The target is a bacterial MIP18 family-like domain-containing protein.

Target sequence: MTPTSEEPLEGTPLIKPSTTDHPLYEKVVEACRTVYDPEIPVNIYDLGLVYTIEISPENDAKIIMTLTAPGCPVAGEMPGWVQDAVACVGGLRDVDVEMTFDPQWGMDMMSDEARLELGFM

Starting nanobody, numbered sequentially along the chain: EVQLVESGGGLVQPGRSLTLSCAASGFTVEDYLMGWYRQAPGKQRELVAAIRDDRINYADSVKGRFTISRDNAKNSIYLQMNSLRPEDTALYYCAAIDLSYGLKFYWGQGTQVTVSS

Predicted structure:
């Protein structure tokens, strides 16, 4: 079953199941859209850096994300930026952000909006 | 080392034109996705125009008014801005995007364009 009905997966890749029907889901997505790599003029969600958003019935959020490259200078800091942004969503109890590089990020994971904003389309 | 140097900004009246220049060193502009971005106060940096492999893309707000071009012999890109409006006021940045591994941006320092009557 797809996470959203007919809408493309905004902020692809979301390659693992996400809790899209949770009441706070869209607010968590918008929080992720406030987070940027300092050198890239597109938010991390539209870049496709968020692989899953899970929100339990107890309102505990788990975010699994990646970076554009494994050696990125902000690798140690960006999970904290995401945690801080998501923690501002009212109604959440705990927020956990996990980094992964499986699968490795690629440019095909960017949303169409990101591609437009970077001049690929 | 990669460097991008913008020039040509200034104060102009609405309806006038400006040409921005970006001189590149440390790489060949023909081999990169090159672009102009702009940032108005309180707003996010946004794409204005991009050029890659002779493909050109423009933001909707500037189509028909702005023209990006590339001069491979001078290793430079340009932005011809016609019919300028107050909403075009921004700091304009030249960017080069290295697509060979990951996604790497190189930015210039920016040149200010102010459109005011």
């Amino acid at each position: 079953m797809t996470p959203t009905s007919e809408e493309p997966l905004e902020g692809t890749p979301l390659i693992k199941p996400s809790t899209t029907d949770h009441p706070l889901y869209e607010k968590v997505v918008e929080a992720c859209r406030t987070v940027y790599d300092p050198e890239i003029p597109v938010n991390i969600y539209d870049l496709g850096l968020v692989y899953t958003i899970e929100i339990s019935p107890e309102n505990d959020a788990k975010i699994i994300m990646t970076l554009t490259a494994p050696g990125c200078p902000v690798a140690g800091e960006m999970p904290g930026w995401v945690q801080d942004a998501v923690a501002c969503v009212g109604g959440l109890r705990d927020v956990d952000v996990e980094m992964t590089f499986d699968p490795q990020w690629g440019m095909d994971m960017m949303s169409d909006e990101a591609r437009l904003e970077l001049g690929f389309m | 080392e990669v460097q991008l140097v913008e020039s040509g900004g200034g104060l102009v009246q609405p309806g006038r034109s400006l040409t921005l220049s970006c001189a590149a060193s440390g790489f060949t502009v023909e081999d990169y996705l090159m672009g102009w971005y702009r940032q108005a106060p309180g707003k996010q940096r946004e794409l204005v125009a991009a050029i890659r492999d002779d493909r050109i893309n423009y933001a909707d707000s500037v189509k028909g008014r702005f023209t990006i071009s590339r001069d491979n012999a001078k290793n430079s890109i340009y932005l011809q801005m016609n019919s300028l409006r107050p909403e075009d006021t921004a700091l304009y940045y030249c960017a080069a995007i290295d697509l060979s591994y990951g996604l790497k941006f190189y930015w210039g320092q920016g040149t200010q364009v102010t459109v005011s009557s």

Nothing here is measured: every structure and every change in binding is a model's prediction.

## Design 1: Y101W

What is your call on Y101W: keep, cut or indifferent? Keep; predicted binding improves, and this becomes the baseline. In the binder's CDR3 loop, Y101 grazes target A69, P70 and Q104, while tryptophan grazes only A69. These light contacts do not explain the gain.

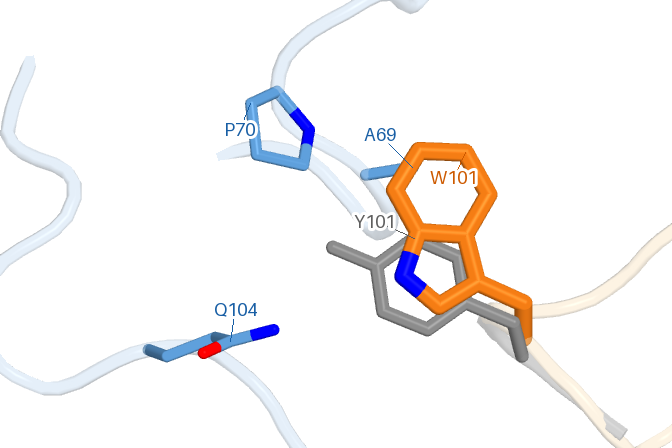
Y101W beside target A69, P70 and Q104, with the old side chain gray, the new one orange and target residues blue. Throughout, dashed lines are the polar contacts of just the one model drawn; only those that persist from model to model count as bonds in the text.

## Design 2: D54E, W101G, F105V

Do D54E, W101G and F105V together improve or spoil binding? They are predicted to spoil it. The baseline's F105, in CDR3, rests against target I40, P41 and L118, whereas W101 makes little contact and D54, in CDR2, none that lasts. The variant cannot be placed reliably. Shrinking F105 is a plausible cause, though it is not isolated.

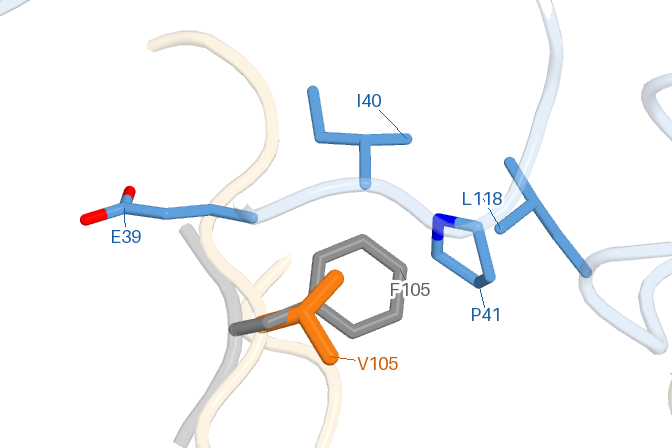
F105V with target E39, I40, P41 and L118.

## Design 3: I97Y, L99V

Would you keep or drop a design with I97Y and L99V? Drop it; modelled binding suffers badly. In the baseline's CDR3, I97 brushes target L118 and L99 lies against target M107 and F120. Tyrosine may crowd its site or valine fall short, but there is no dependable structure to tell.

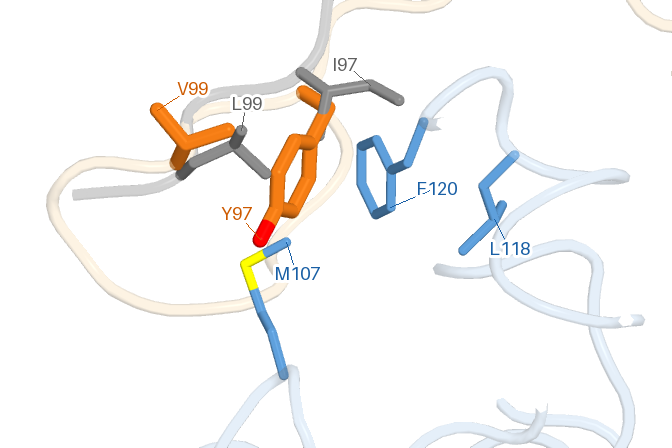
I97Y and L99V with target M107, L118 and F120.

## Design 4: L33V

Suppose L33V enters the binder: what happens to binding? It is expected to weaken. This CDR1 position meets target F120 with either side chain, and binder R55 and I97 even gain contacts with target M121 and F120, respectively. The contacts leave the loss unexplained.

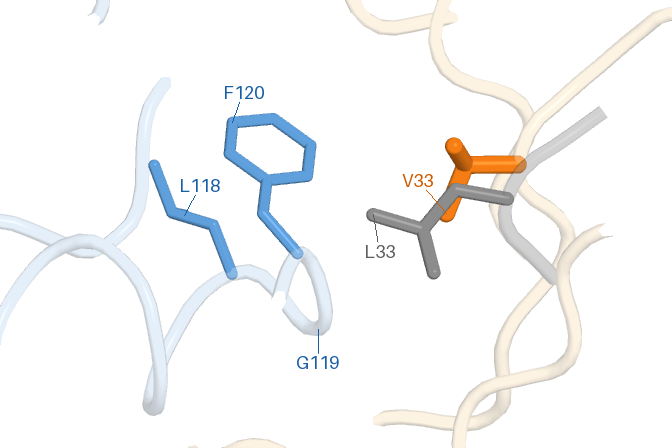
L33V with target L118, G119 and F120.

## Design 5: L33D, I97V

Do L33D and I97V improve or worsen binding? Neither; the prediction is about level, and the baseline stays. Both new residues only skim target F120, and binder A50 and N57 lose their packing against target G119 and M121. Binder K104 gains a salt bridge to target E39, which may offset those losses.

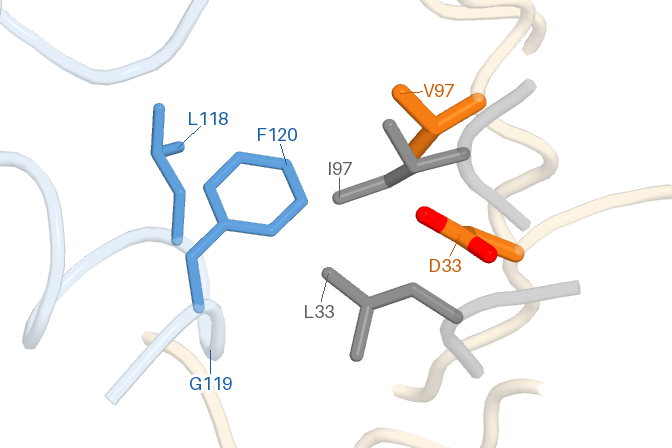
L33D and I97V with target L118, G119 and F120.

## Design 6: R55Y, F105L

Keep, cut or indifferent on R55Y with F105L? Cut; computed binding is far worse, with no trustworthy placement. The baseline's R55, in CDR2, only brushes target F120 and M121. Suspicion falls more on binder position 105, where leucine stays hydrophobic but lacks the flat ring that covers target I40, P41 and L118.

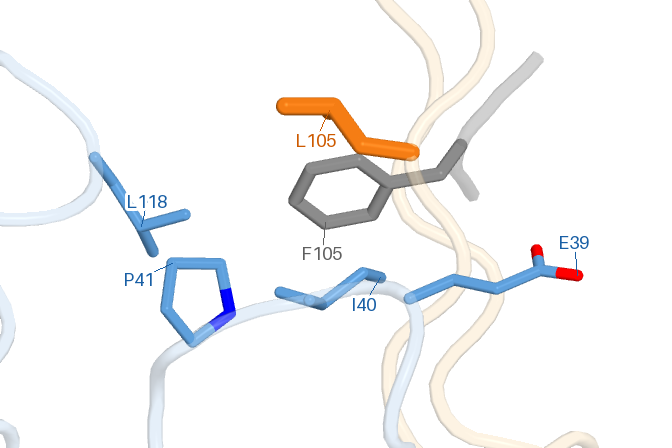
F105L with target E39, I40, P41 and L118.

## Design 7: R55N, F105Y

Would R55N with F105Y tend to help binding or spoil it? The pair spoils it severely in the model, leaving the binder's position uncertain. Tyrosine keeps the ring but may bring a polar hydroxyl into the target's greasy I40, P41 and L118 patch. Losing binder R55 could also matter, both here and in design 6.

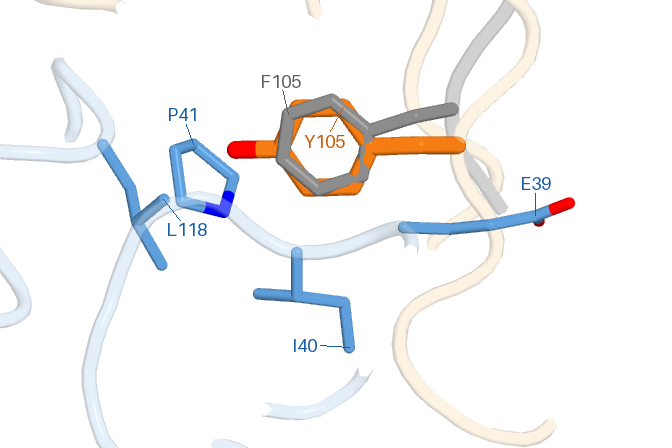
F105Y with target E39, I40, P41 and L118.

## Design 8: G102S, F105V

Is a design with G102S and F105V one to keep or drop? Drop it; predicted binding falls sharply, and no reliable complex emerges. Binder G102 lightly touches target T68 and W105. Serine may restrict the loop there, while valine offers less surface than binder F105, and the effects cannot be separated.

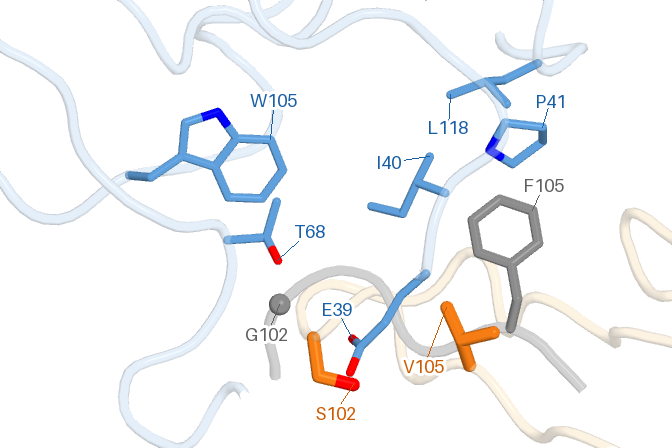
F105V and G102S with target E39, I40, P41, T68, W105 and L118.

## Design 9: I97L, L99F

What happens if I97L and L99F are introduced? Binding is expected to improve, making this the baseline. Binder I97 only grazes target L118, but leucine settles against target F120. Binder F99 retains leucine's partners, target M107 and F120. A closer hydrophobic fit around F120 may be the pair's advantage.

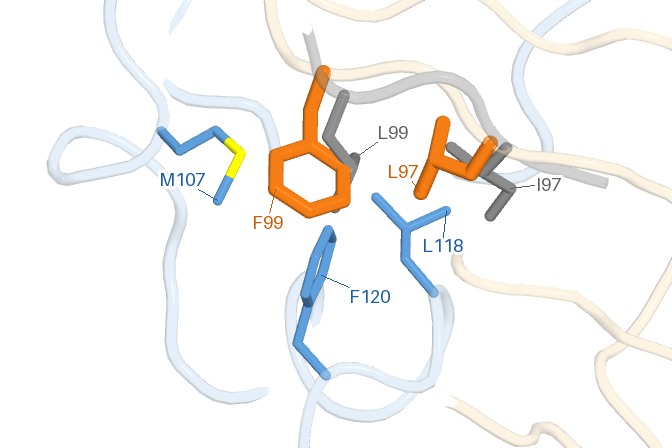
L99F and I97L with target M107, L118 and F120.

## Design 10: L33T, N57R, G102P

Can you tell whether L33T, N57R and G102P improve or worsen binding? They greatly worsen the prediction, and the model finds no convincing arrangement. The baseline's N57, in CDR2, hydrogen-bonds to the backbone of target G119 and leans on M121, a fit that long arginine may miss. Threonine could also loosen contact with target F120, and proline could distort CDR3.

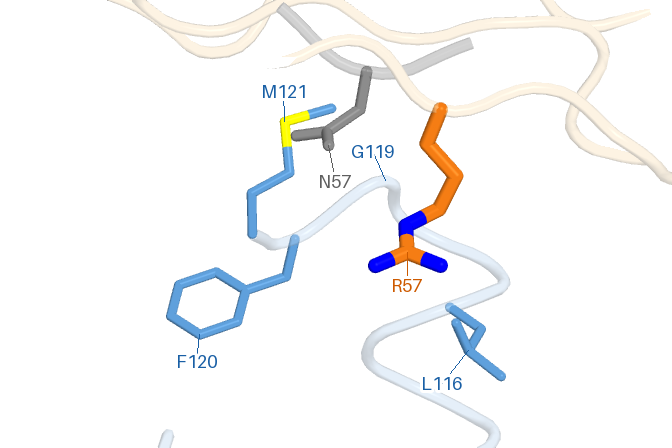
N57R with target L116, G119, F120 and M121.

## Design 11: L33Q, G102Q, K104H

How do you call L33Q, G102Q and K104H: keep, cut or indifferent? Keep; modelled binding improves, and all three enter the baseline. Binder Q33 preserves the contact with target F120, and its amide adds a hydrogen bond to the backbone of target L118. Binder Q102 meets target A69, while position 104 still has no steady partner.

Elsewhere, binder Y37 and L47 gain hydrogen bonds to target E117, while binder A50 and L103 lose contacts with target G119 and T68. The new bonds may outweigh the lost packing.

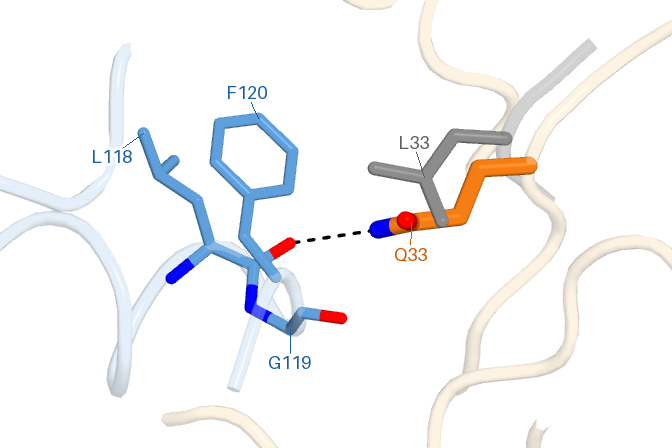
L33Q with target L118, G119 and F120.

## Design 12: L97I, F105V

Do L97I and F105V tend to improve or spoil binding? They are predicted to spoil it badly. Binder position 97 shifts from target F120 to L118. Where binder F105 sits against target P41 and L118, valine merely skims E39 and P41, suggesting it is too small. Binder L47 also loses its bond to target E117, although binder A50 regains target G119.

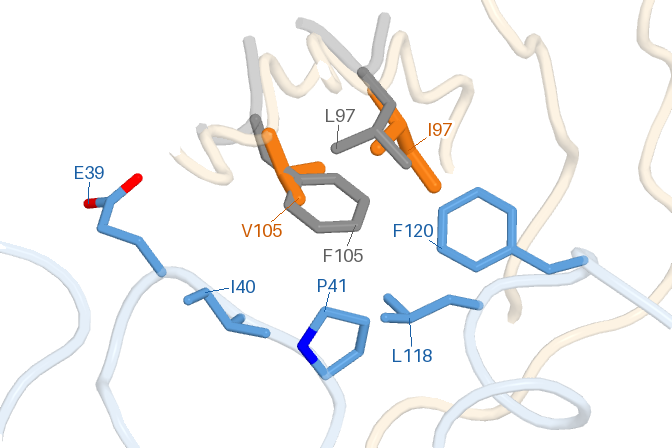
F105V and L97I with target E39, I40, P41, L118 and F120.

## Design 13: L103N, F105M

Would you keep L103N with F105M, or drop them? Drop them; computed binding suffers heavily, and the new contacts are uncertain. The baseline's L103 nestles against target I40 and W105, nonpolar partners ill suited to asparagine. Flexible methionine may also be a poor substitute for the binder's F105 ring.

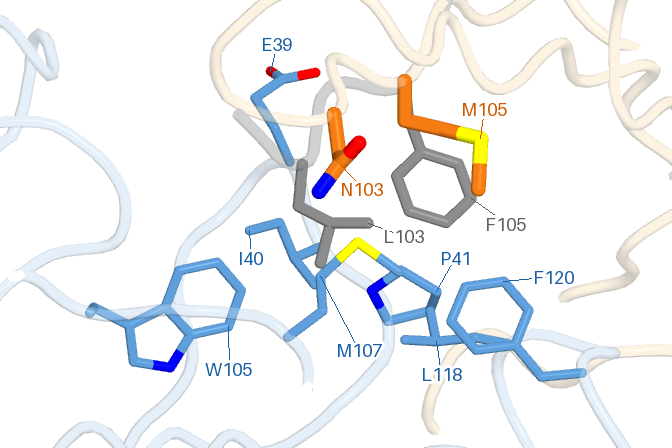
L103N and F105M laid onto the earlier design's pose, with target E39, I40, P41, W105, M107, L118 and F120.

## Design 14: Q33L

Suppose Q33L is made alone: what becomes of binding? It is expected to weaken greatly, and the binder can no longer be placed with confidence. Leucine cannot make glutamine's hydrogen bond to the backbone of target L118. Earlier baselines manage with leucine, so the need for glutamine probably depends on the accompanying CDR3 residues.

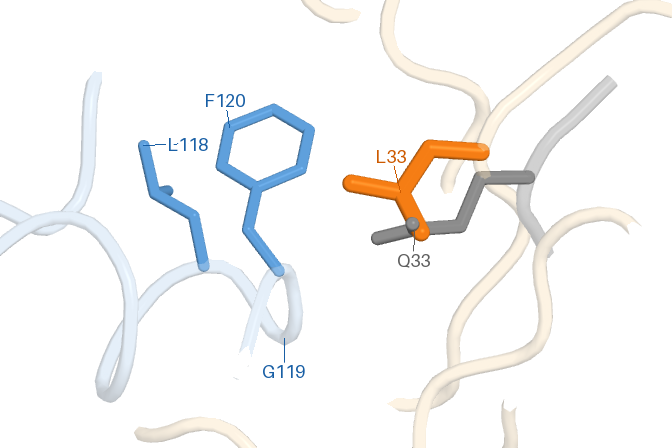
Q33L with target L118, G119 and F120.

## Design 15: L97Y

Does L97Y improve or worsen binding? It worsens it in the prediction. Tyrosine keeps leucine's contact with target F120 and adds a hydrogen bond to the backbone of target L118, so the contacts alone do not explain the decline. The ring's bulk may cost more than the bond returns.

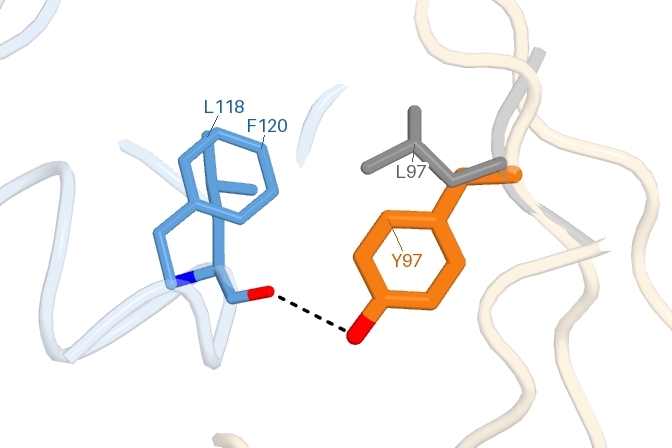
L97Y with target L118 and F120.

## Design 16: F99I, Q102G

Keep, cut or indifferent on F99I with Q102G? Keep; predicted binding improves, giving a new baseline. Binder I99 holds target M107 but gives up F120, and G102 trades packing against target A69 for glancing contact with T68 and W105. Binder L103 also loses target I40. Thinner contacts do not account for the gain, though the loop may be less strained.

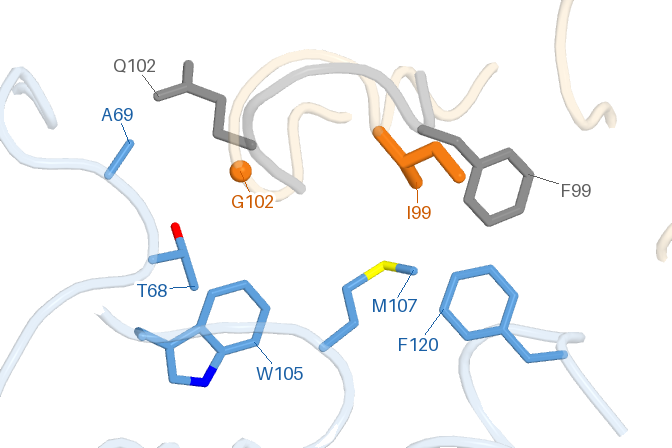
F99I and Q102G with target T68, A69, W105, M107 and F120.

## Design 17: N57W, L97W, W101L

Are N57W, L97W and W101L likely to improve or spoil binding? They spoil it severely in the model, which yields no dependable complex. Bulky tryptophans may disrupt binder N57's bond to target G119 and binder L97's fit against target F120. Replacing binder W101, near target A69, could contribute too.

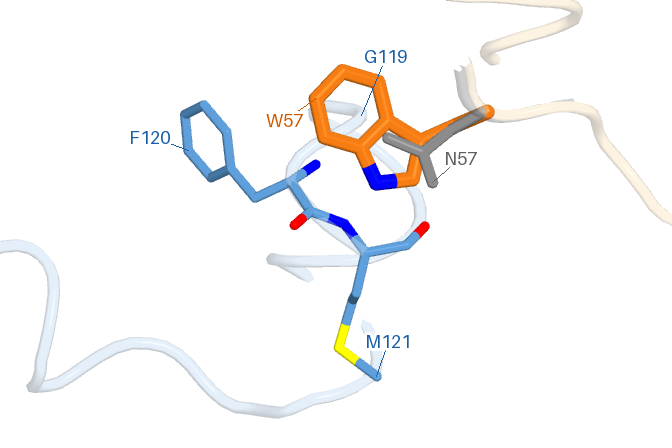
N57W laid onto the earlier design's pose, with target G119, F120 and M121.

## Design 18: N57F, G102P

Would you keep or drop N57F with G102P? Drop them; expected binding is far worse, and the binder's placement is unresolved. Phenylalanine's side chain cannot hydrogen-bond to target G119, and proline restricts a backbone that glycine leaves flexible. Either could be responsible.

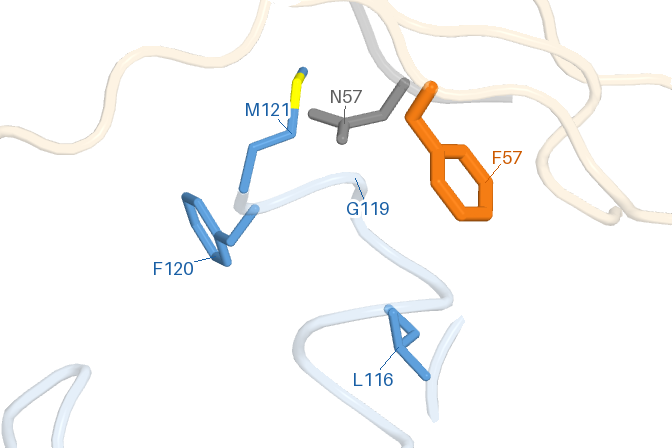
N57F with target L116, G119, F120 and M121.

## What the predictions favor

Design 16 is the best overall, differing from the start by L33Q, I97L, L99I, Y101W and K104H. Its predicted binding is far better than the starting design's, and its modelled interface is moderately confident.

Its sequence: EVQLVESGGGLVQPGRSLTLSCAASGFTVEDYQMGWYRQAPGKQRELVAAIRDDRINYADSVKGRFTISRDNAKNSIYLQMNSLRPEDTALYYCAALDISWGLHFYWGQGTQVTVSS

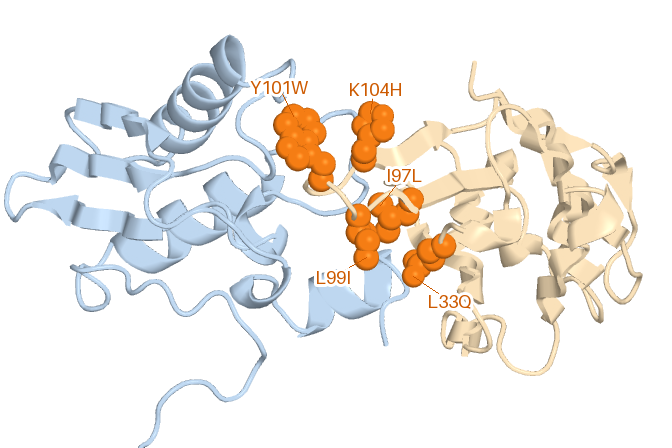
The whole final complex, with the target pale blue, the binder pale orange and side chains that differ from the start as orange spheres.

The predictions favor a binder that hydrogen-bonds to the target's backbone while covering the hydrophobic side chains nearby. The amides of binder Q33 and N57 bond to target L118 and G119 and lie against F120 and M121. In the binder's framework, which is never varied, Y37 and W107 both meet target P41 and bond to E117 and E39, respectively. Binder L47 also holds target E117, and binder Q44 meets target Y36.

In CDR3, the favored side chains are mostly nonpolar: phenylalanine at 105 against target I40, P41 and L118, leucine at 97 against target F120, isoleucine at 99 against target M107, and leucine at 103 against target W105 and F120. Tryptophan is preferred to tyrosine at binder position 101.

In the later designs, single mutations argue against leucine at binder position 33 and tyrosine at 97. Every design that replaces binder F105 or N57, or puts proline at 102, also has worse predicted binding, so these changes are best avoided, although none is tested alone.